Side-chain requirements of a minibinder for a halobacterial zinc finger protein

The target was the small CPxCG-related zinc finger protein from Halobacteria, and the sequence used may represent one domain of it. The site was a largely helical surface formed by a central segment and a stretch near the C-terminus.

Target sequence: MSCPDCGGDLVSFPVPDDLQQLLPGNEPGAGVCRSCLALHPETEPPAAVPDLSDLDGAIPDADGAAVPLVLLVGLLDSLAMHREEITALLERVEREGVDPLLVLDRLDASYGEAAHVDLGRRRRQLEQLL

Starting minibinder, 71 residues: NSPYSREELLRRSREAARNGTDEELYAYFQLLKARFPGYPRKYARAEEYYQTSLELFRDFVEQFVNYLEAQ

Computed backbone of the complex, before any changes:
């Protein structure tokens, strides 16, 4: 499957029930682009979460942290509109012992202008809103 | 009562978010609220942005237009 934004490869994964409520469409799954980290709804996701740390070394390998983190990054294109949902995802990542702002800094360094949004600007805005 | 079609309102609102004055953008934001009344919590947050961070307010309007176009 290819990313409608940049043409890169999508990695599909299921979203746990408790996190589905934080997504704009309450979708049961999502696809994250390997090339730009954009997030796309998936109505028929696979049964198991693939190793999302393959996207970048900054992403934790435990699903409990990786899934909410990848969702957070993907929703940053709508940070001002979906502030409450993004804040809830950030808190979930922190509960797993992961510093989400540090991960965003590392993803910004790795993806740069390839990312679906300016990760540096959105990281700054997220810190301002907390 | 907006004089614009749905498509034209969204186009003008996006243009105002990118290139318009703060006052022009706020006027389009009021039209969006009237046309799409189902988002009162989002609009309350956007009003707060208008008072506290015009960067976030502009981002909100553009992101909201994108969301509405995807519906």
């Amino acid at each position: 499957m290819s990313c409608p934004d940049c043409g890169g490869d999508l990695v599909s994964f299921p979203v746990p029930d408790d996190l589905q409520q934080l997504l704009p469409g309450n979708e049961p799954g999502a696809g994250v682009c390997r090339s730009c980290l954009a997030l796309h709804p998936e109505t028929e996701p696979p049964a198991a979460v693939p190793d999302l740390s393959d996207l970048d070394g900054a992403i934790p390998d435990a699903d409990g942290a990786a899934v909410p983190l990848v969702l957070l990054v993907g929703l940053l294109d709508s940070l001002a509109m979906h502030r409450e949902e993004i804040t809830a995802l950030l808190e979930r990542v922190e509960r797993e012992g992961v510093d989400p702002l540090l991960v965003l800094d590392r993803l910004d360094a790795s993806y740069g202008e390839a990312a679906h949004v300016d990760l540096g600007r959105r990281r700054r805005q997220l810190e301002q809103l907390l | 009562n907006s004089p614009y079609s749905r498509e034209e309102l969204l186009r003008r609102s996006r243009e105002a978010a990118r290139n318009g004055t703060d006052e022009e953008l706020y006027a389009y934001f009021q039209l969006l609220k009237a046309r799409f009344p189902g988002y009162p919590r989002k609009y309350a947050r956007a009003e707060e942005y208008y008072q506290t961070s015009l960067e976030l307010f502009r981002d909100f309007v553009e992101q909201f237009v994108n969301y509405l176009e995807a519906q």

On the target, the central segment ran from Asp77 to Glu85, with nonpolar Ala80 and Met81 followed closely by charged Arg83, Glu84 and Glu85. The C-terminal stretch included Arg121, Arg122, Arg124, Gln125 and Leu129. The binder faced this surface with its third and fourth helices. All structures and shifts in binding came from a computational assessment of predicted interfaces, and none was measured. Each variant was made from, and compared with, the best design up to that point, termed the parent.

The change p.Asp59Ala, in binder helix 4, was predicted to diminish binding greatly. Asp59 had formed a salt bridge with target Arg121 and a hydrogen bond with Gln125. Alanine can supply neither, and the variant could not be placed reliably on the target.

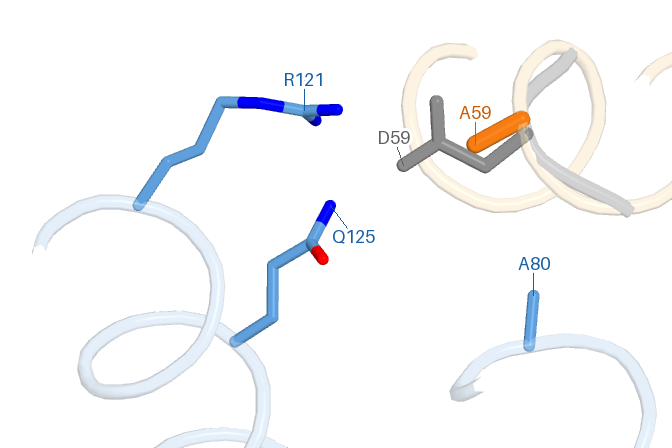
The p.Asp59Ala variant laid onto the parent's pose, with the old side chain in gray, the new one in orange, and target Ala80, Arg121 and Gln125 in blue. Here and below, any dashes link polar atoms that lie close in one sampled model; the discussion ignores those that don't recur across predictions.

In helix 3, p.Tyr49Arg was strongly disfavored by the calculation. The tyrosine had rested against target Ala80 and hydrogen-bonded to its backbone, whereas arginine yielded no dependable model of the complex. A flexible, charged chain was probably a poor substitute for a ring against this small nonpolar residue.

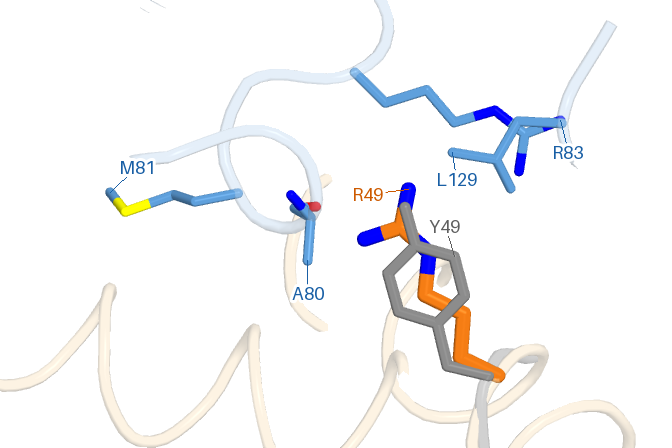
The p.Tyr49Arg variant laid onto the parent's pose, with target Ala80, Met81, Arg83 and Leu129.

One turn earlier in that helix, p.Arg45Gln was predicted to boost binding. Arg45 had paired with target Glu84, but it also lay against target Arg83, bringing like charges together. Glutamine gave up the salt bridge and kept the packing with Arg83, suggesting that relief from repulsion outweighed the lost attraction. This variant became the parent.

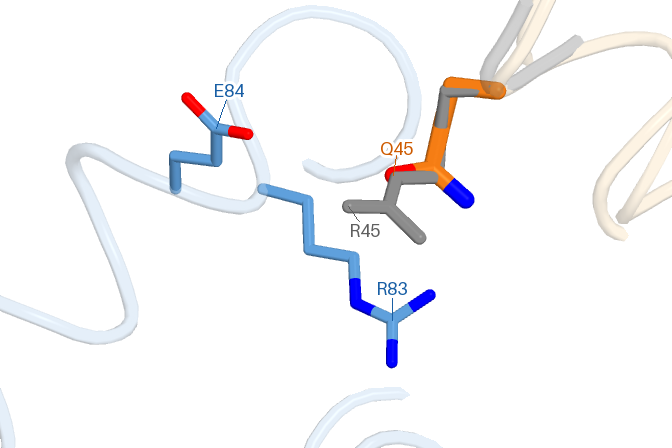
The p.Arg45Gln change beside target Arg83 and Glu84.

The calculation favored p.Gln63Glu, in helix 4. Gln63 had contacted target Ser78 and hydrogen-bonded to the backbone of Asp77, Leu79, Ala80 and Met81. Glutamate kept only the bonds to Ala80 and Met81, but packed against Ser78 and Ala80 and formed a salt bridge with target Arg122. Further bridges appeared from binder Glu55 to target Arg124 and from binder Asp59 to Arg122. A negative charge on a side chain of nearly unchanged shape apparently suited this cluster of arginines, and the change was carried forward.

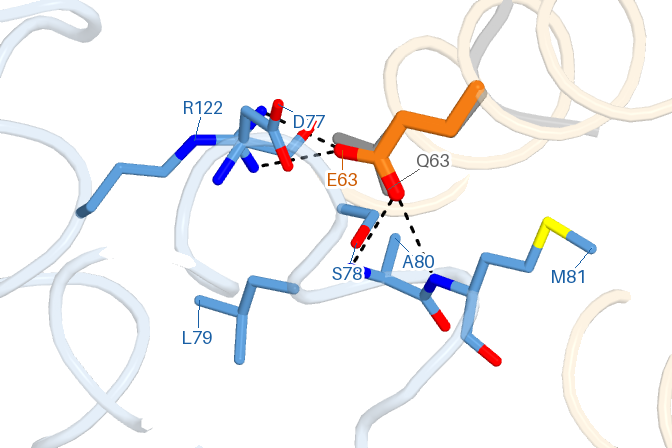
The p.Gln63Glu change with target Asp77 through Met81 and Arg122.

A large loss of binding was predicted for p.Tyr49Ile. In place of the tyrosine's packing and backbone hydrogen bond at target Ala80, there was no credible bound arrangement. Isoleucine is hydrophobic but lacks the reach and hydroxyl of tyrosine, so nonpolar character alone seemed insufficient.

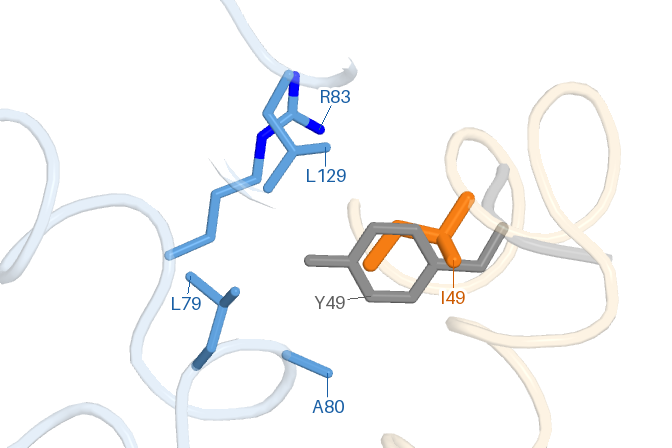
The p.Tyr49Ile change with target Leu79, Ala80, Arg83 and Leu129.

The p.Gln45Ile variant was favored by the calculation. In the parent, Gln45 only grazed target Ala80 and Arg83, whereas isoleucine settled against Arg83 and Glu84, plausibly using the hydrocarbon portions of their side chains. Binder Lys42 also regained the salt bridge to target Glu85 seen in the starting design, and binder Glu48 paired with Arg83. The new parent thus carried Ile45 together with Glu63.

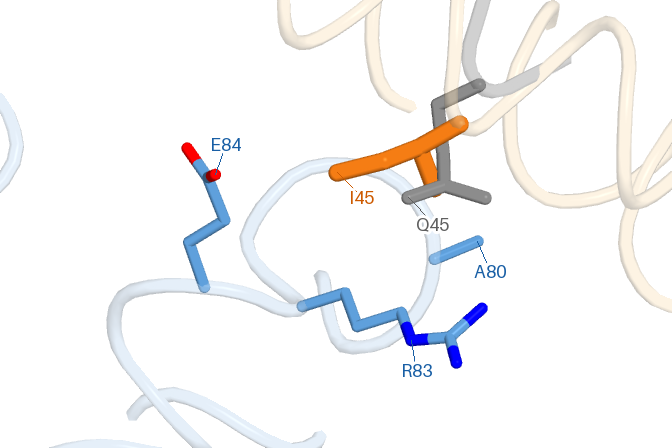
The p.Gln45Ile change with target Ala80, Arg83 and Glu84.

Truncation by p.Tyr49Ala was predicted to diminish binding severely. Tyr49 now lay against target Arg83 as well as Ala80 and still bonded to the Ala80 backbone. Alanine retained only a glancing contact with Arg83, its methyl group presumably too small to fill the space left by the ring.

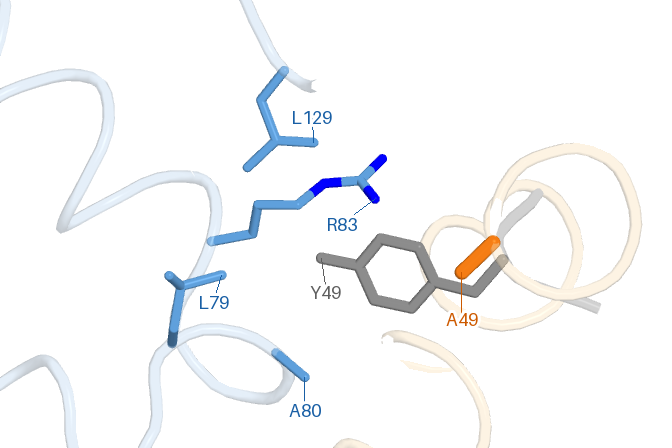
The p.Tyr49Ala change with target Leu79, Ala80, Arg83 and Leu129.

The calculation disfavored p.Ile45Tyr. Tyrosine contacted target Arg83 and Glu84 just as isoleucine had, so the local contacts did not explain the result. On helix 4, however, binder Glu55 lost its salt bridge to target Arg124 and its hydrogen bond to Gln125. The larger ring may have shifted the way the binder sat on the target.

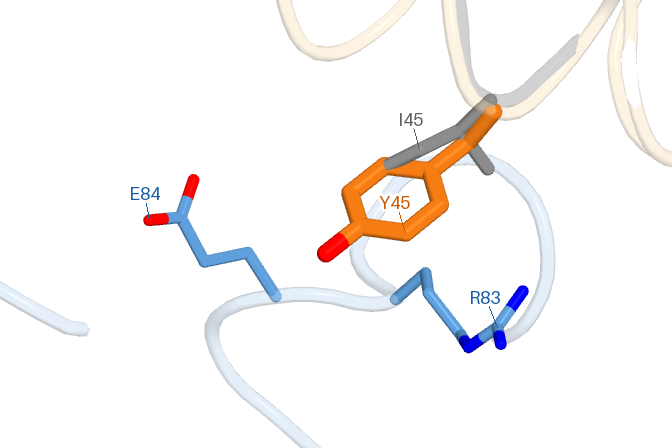
The p.Ile45Tyr change beside target Arg83 and Glu84.

With p.Asp59Met, predicted binding was essentially unchanged, and the parent was retained. The aspartate's salt bridges to target Arg121 and Arg122 and its hydrogen bond to Gln125 gave way to methionine packing against Ala80 and Gln125. Binder Glu55 also lost its links to target Arg124 and Gln125, and binder Leu56 drew away from Gln125. The new packing may have offset these losses in a way that the much shorter alanine could not, although alanine was tested in a different parent.

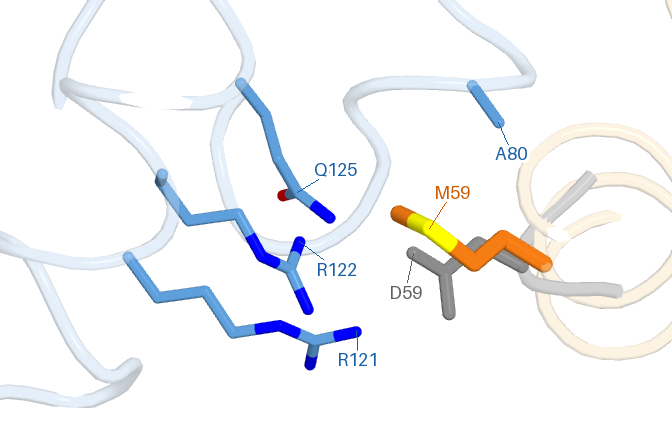
The p.Asp59Met change with target Ala80, Arg121, Arg122 and Gln125.

In helix 4, p.Glu55Trp was predicted to diminish binding. The glutamate had formed salt bridges with target Arg121 and Arg124 and a hydrogen bond with Gln125, while tryptophan found no consistent partner. Binder Leu56 lost contact with Gln125, and binder Asp59 its bridge to target Arg122. A bulky neutral ring appeared ill suited to this charged patch.

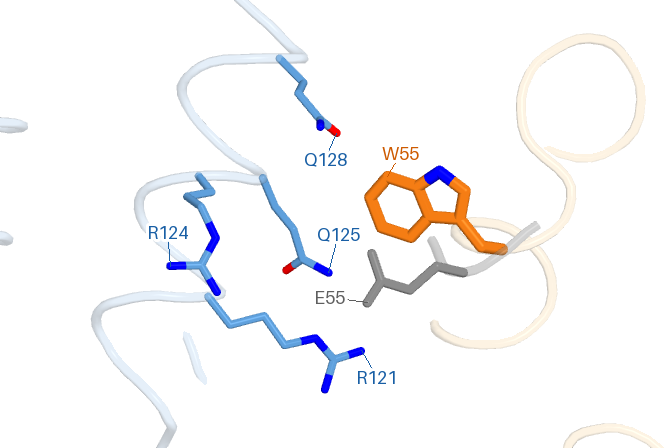
The p.Glu55Trp change with target Arg121, Arg124, Gln125 and Gln128.

The charge reversal p.Glu63Arg was heavily disfavored by the calculation. Glu63 had tied the target backbone at Ala80 and Met81 to Arg122, and with arginine no trustworthy complex emerged. The longer, positive side chain would be expected to repel Arg122 and could not take over a carboxylate's role as a hydrogen bond acceptor.

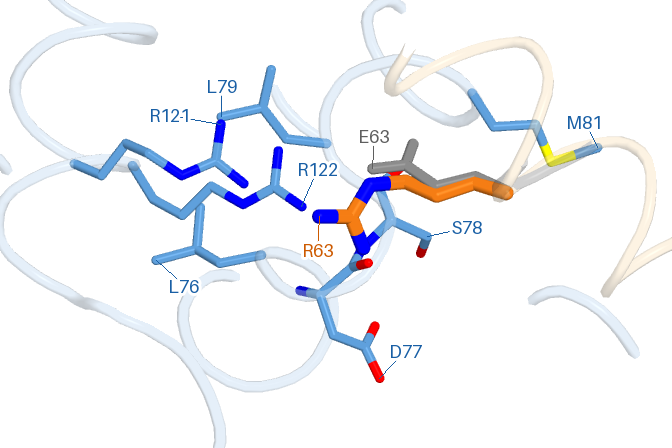
The p.Glu63Arg variant laid onto the parent's pose, with target Leu76 through Leu79, Met81, Arg121 and Arg122.

At the same position, p.Glu63His was predicted to diminish binding sharply. Histidine bonded to the backbone of target Asp77 and lay against Asp77, Ser78 and Met81, but lacked the glutamate's bonds to Ala80 and Met81 and its bridge to Arg122. Binder Lys42 and Ile45 lost their packing with target Met81 and Arg83, respectively, and binder Glu55 its bridge to Arg124. The contacts of a largely neutral ring apparently could not replace those of the carboxylate.

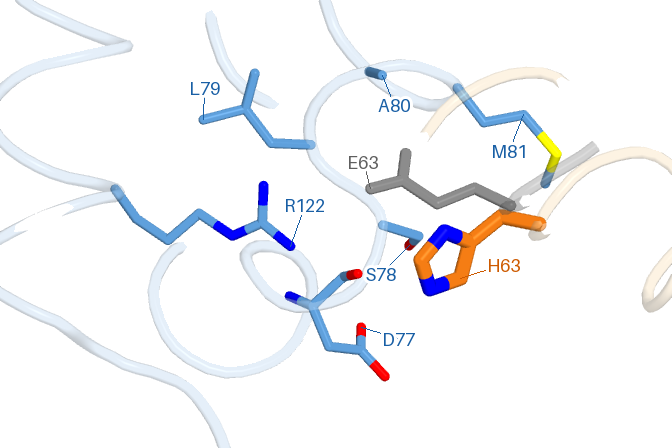
The p.Glu63His change with target Asp77 through Met81 and Arg122.

The calculation disfavored p.Glu63Val by a wide margin. Valine touched target Ser78 and Met81, but its side chain could form none of the glutamate's polar interactions. Although binder Glu55 gained packing with target Arg121, binder Lys42 lost its bridge to Glu85 and binder Ile45 its contact with Arg83. Together, the variants at position 63 pointed to a need for both hydrogen bonding and negative charge.

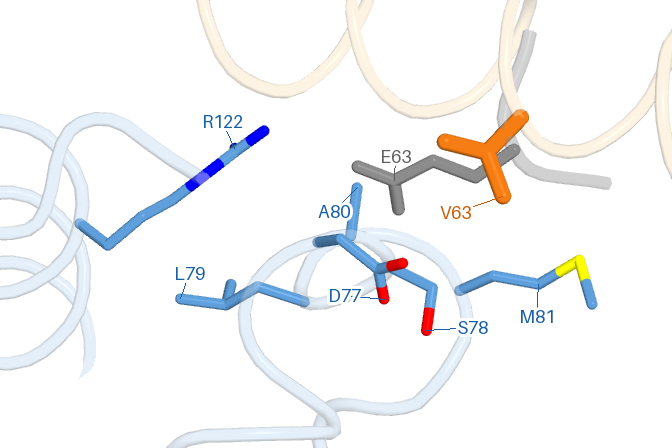
The p.Glu63Val change with target Asp77 through Met81 and Arg122.

When p.Tyr49Arg was introduced into the parent carrying Ile45 and Glu63, predicted binding fell steeply. The tyrosine's contacts with target Ala80 and Arg83 were removed, and again no bound position could be assigned with confidence. The gains elsewhere did not rescue this change, which may also have placed a positive charge near Arg83.

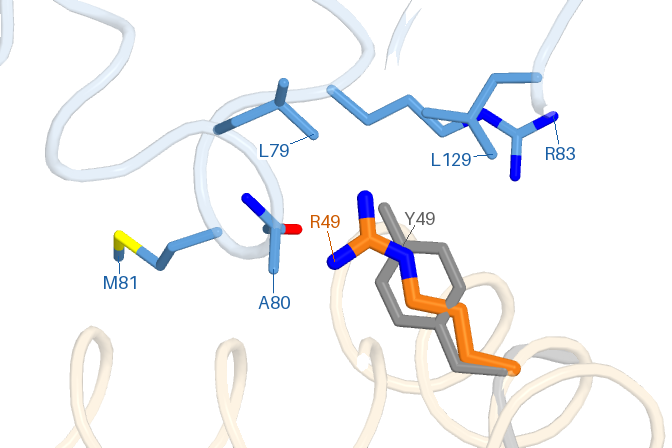
The p.Tyr49Arg variant laid onto the parent's pose, with target Leu79, Ala80, Met81, Arg83 and Leu129.

In helix 3, p.Lys42Arg was strongly disfavored by the calculation. Lysine had lain along target Met81, hydrogen-bonded to its backbone and paired with Glu85. Arginine merely brushed Met81, and binder Ile45 lost contact with target Arg83. Because charge was preserved, the likely cause was shape, with the broad guanidinium group failing to fit where the compact amino group had.

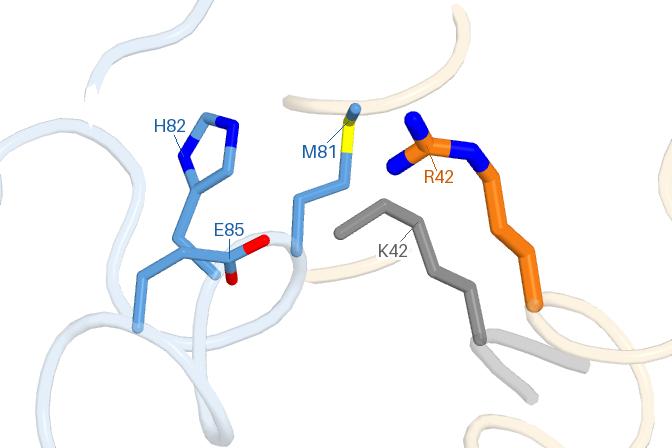
The p.Lys42Arg change with target Met81, His82 and Glu85.

The p.Tyr49Leu variant was predicted to diminish binding greatly. Leucine could not reproduce the tyrosine's hydrogen bond to target Ala80 or offer a flat face to Ala80 and Arg83, and the binder's placement became uncertain. Every replacement at this position removed both ring and hydroxyl, so their contributions could not be separated.

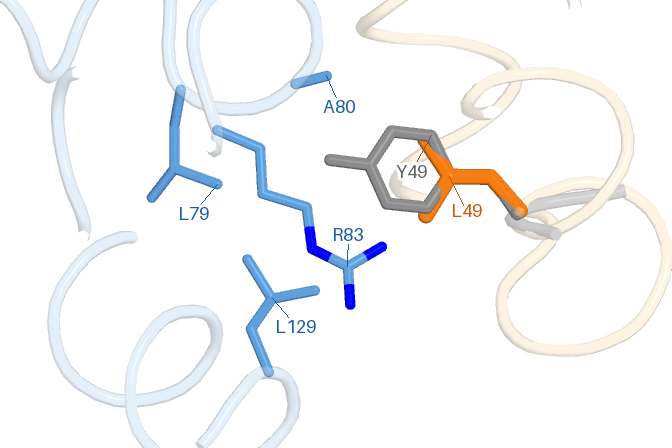
The p.Tyr49Leu change with target Leu79, Ala80, Arg83 and Leu129.

The calculation was roughly indifferent to p.Lys42Tyr, and the parent was kept. Tyrosine preserved packing with target Met81 but lost the backbone hydrogen bond and the bridge to Glu85, while binder Ile45 lost contact with target Arg83 and Glu84. Binder Glu63 gained packing against Met81. Set beside the arginine variant, this suggested that covering Met81 mattered more at position 42 than positive charge alone.

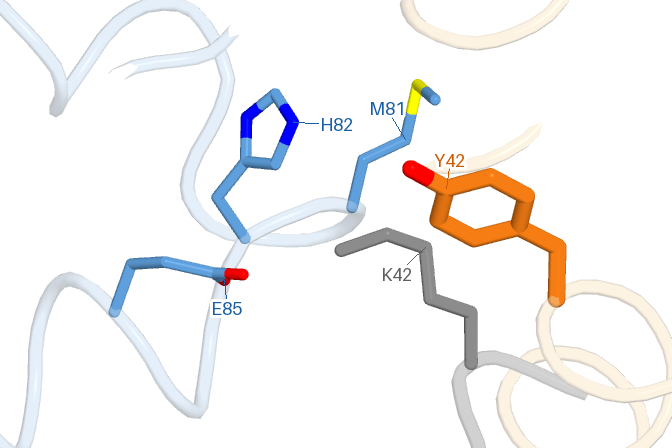
The p.Lys42Tyr change with target Met81, His82 and Glu85.

The best design overall was p.Arg45Ile/p.Gln63Glu, which the calculation favored greatly over the starting design and modelled with a confident interface.

Its sequence was: NSPYSREELLRRSREAARNGTDEELYAYFQLLKARFPGYPRKYAIAEEYYQTSLELFRDFVEEFVNYLEAQ

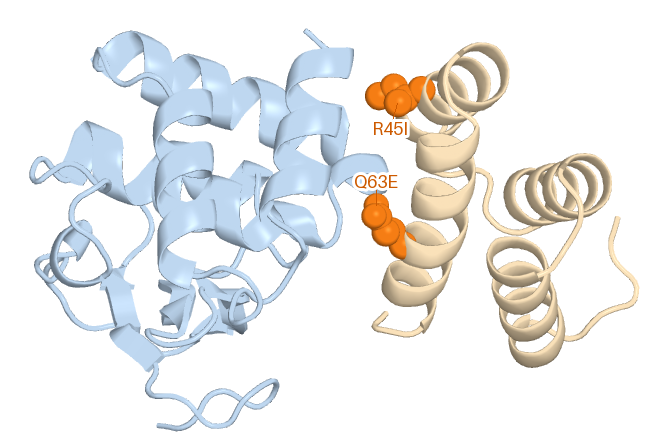
The whole complex of the p.Arg45Ile/p.Gln63Glu design, with the target in pale blue, the binder in pale orange and the changed side chains as orange spheres.

Taken together, the predictions favored a binder that enclosed target Ala80 and Met81 and matched the charges around them. Binder Tyr49 and Glu63 were the most demanding positions, each combining packing with hydrogen bonding to the target backbone, and Glu63 also reaching target Arg122. Binder Phe60, Phe64 and Tyr67 surrounded Met81, Leu56 met target Gln125 and Leu129, and binder Arg41 and Glu48 paired with target Glu84 and Arg83, although none of these positions was varied.

Facing the target's C-terminal arginines, the calculation preferred glutamate to tryptophan at binder position 55 and accepted either aspartate or methionine at 59. Beside target Arg83 it favored a compact hydrophobic residue, isoleucine, at 45, and at 42 a side chain able to lie against Met81, either lysine or tyrosine. The predictions argued against arginine at 42, 45, 49 or 63, large aromatic rings at 45 or 55, alanine at 59, aliphatic replacements for Tyr49, and loss of the carboxylate at 63.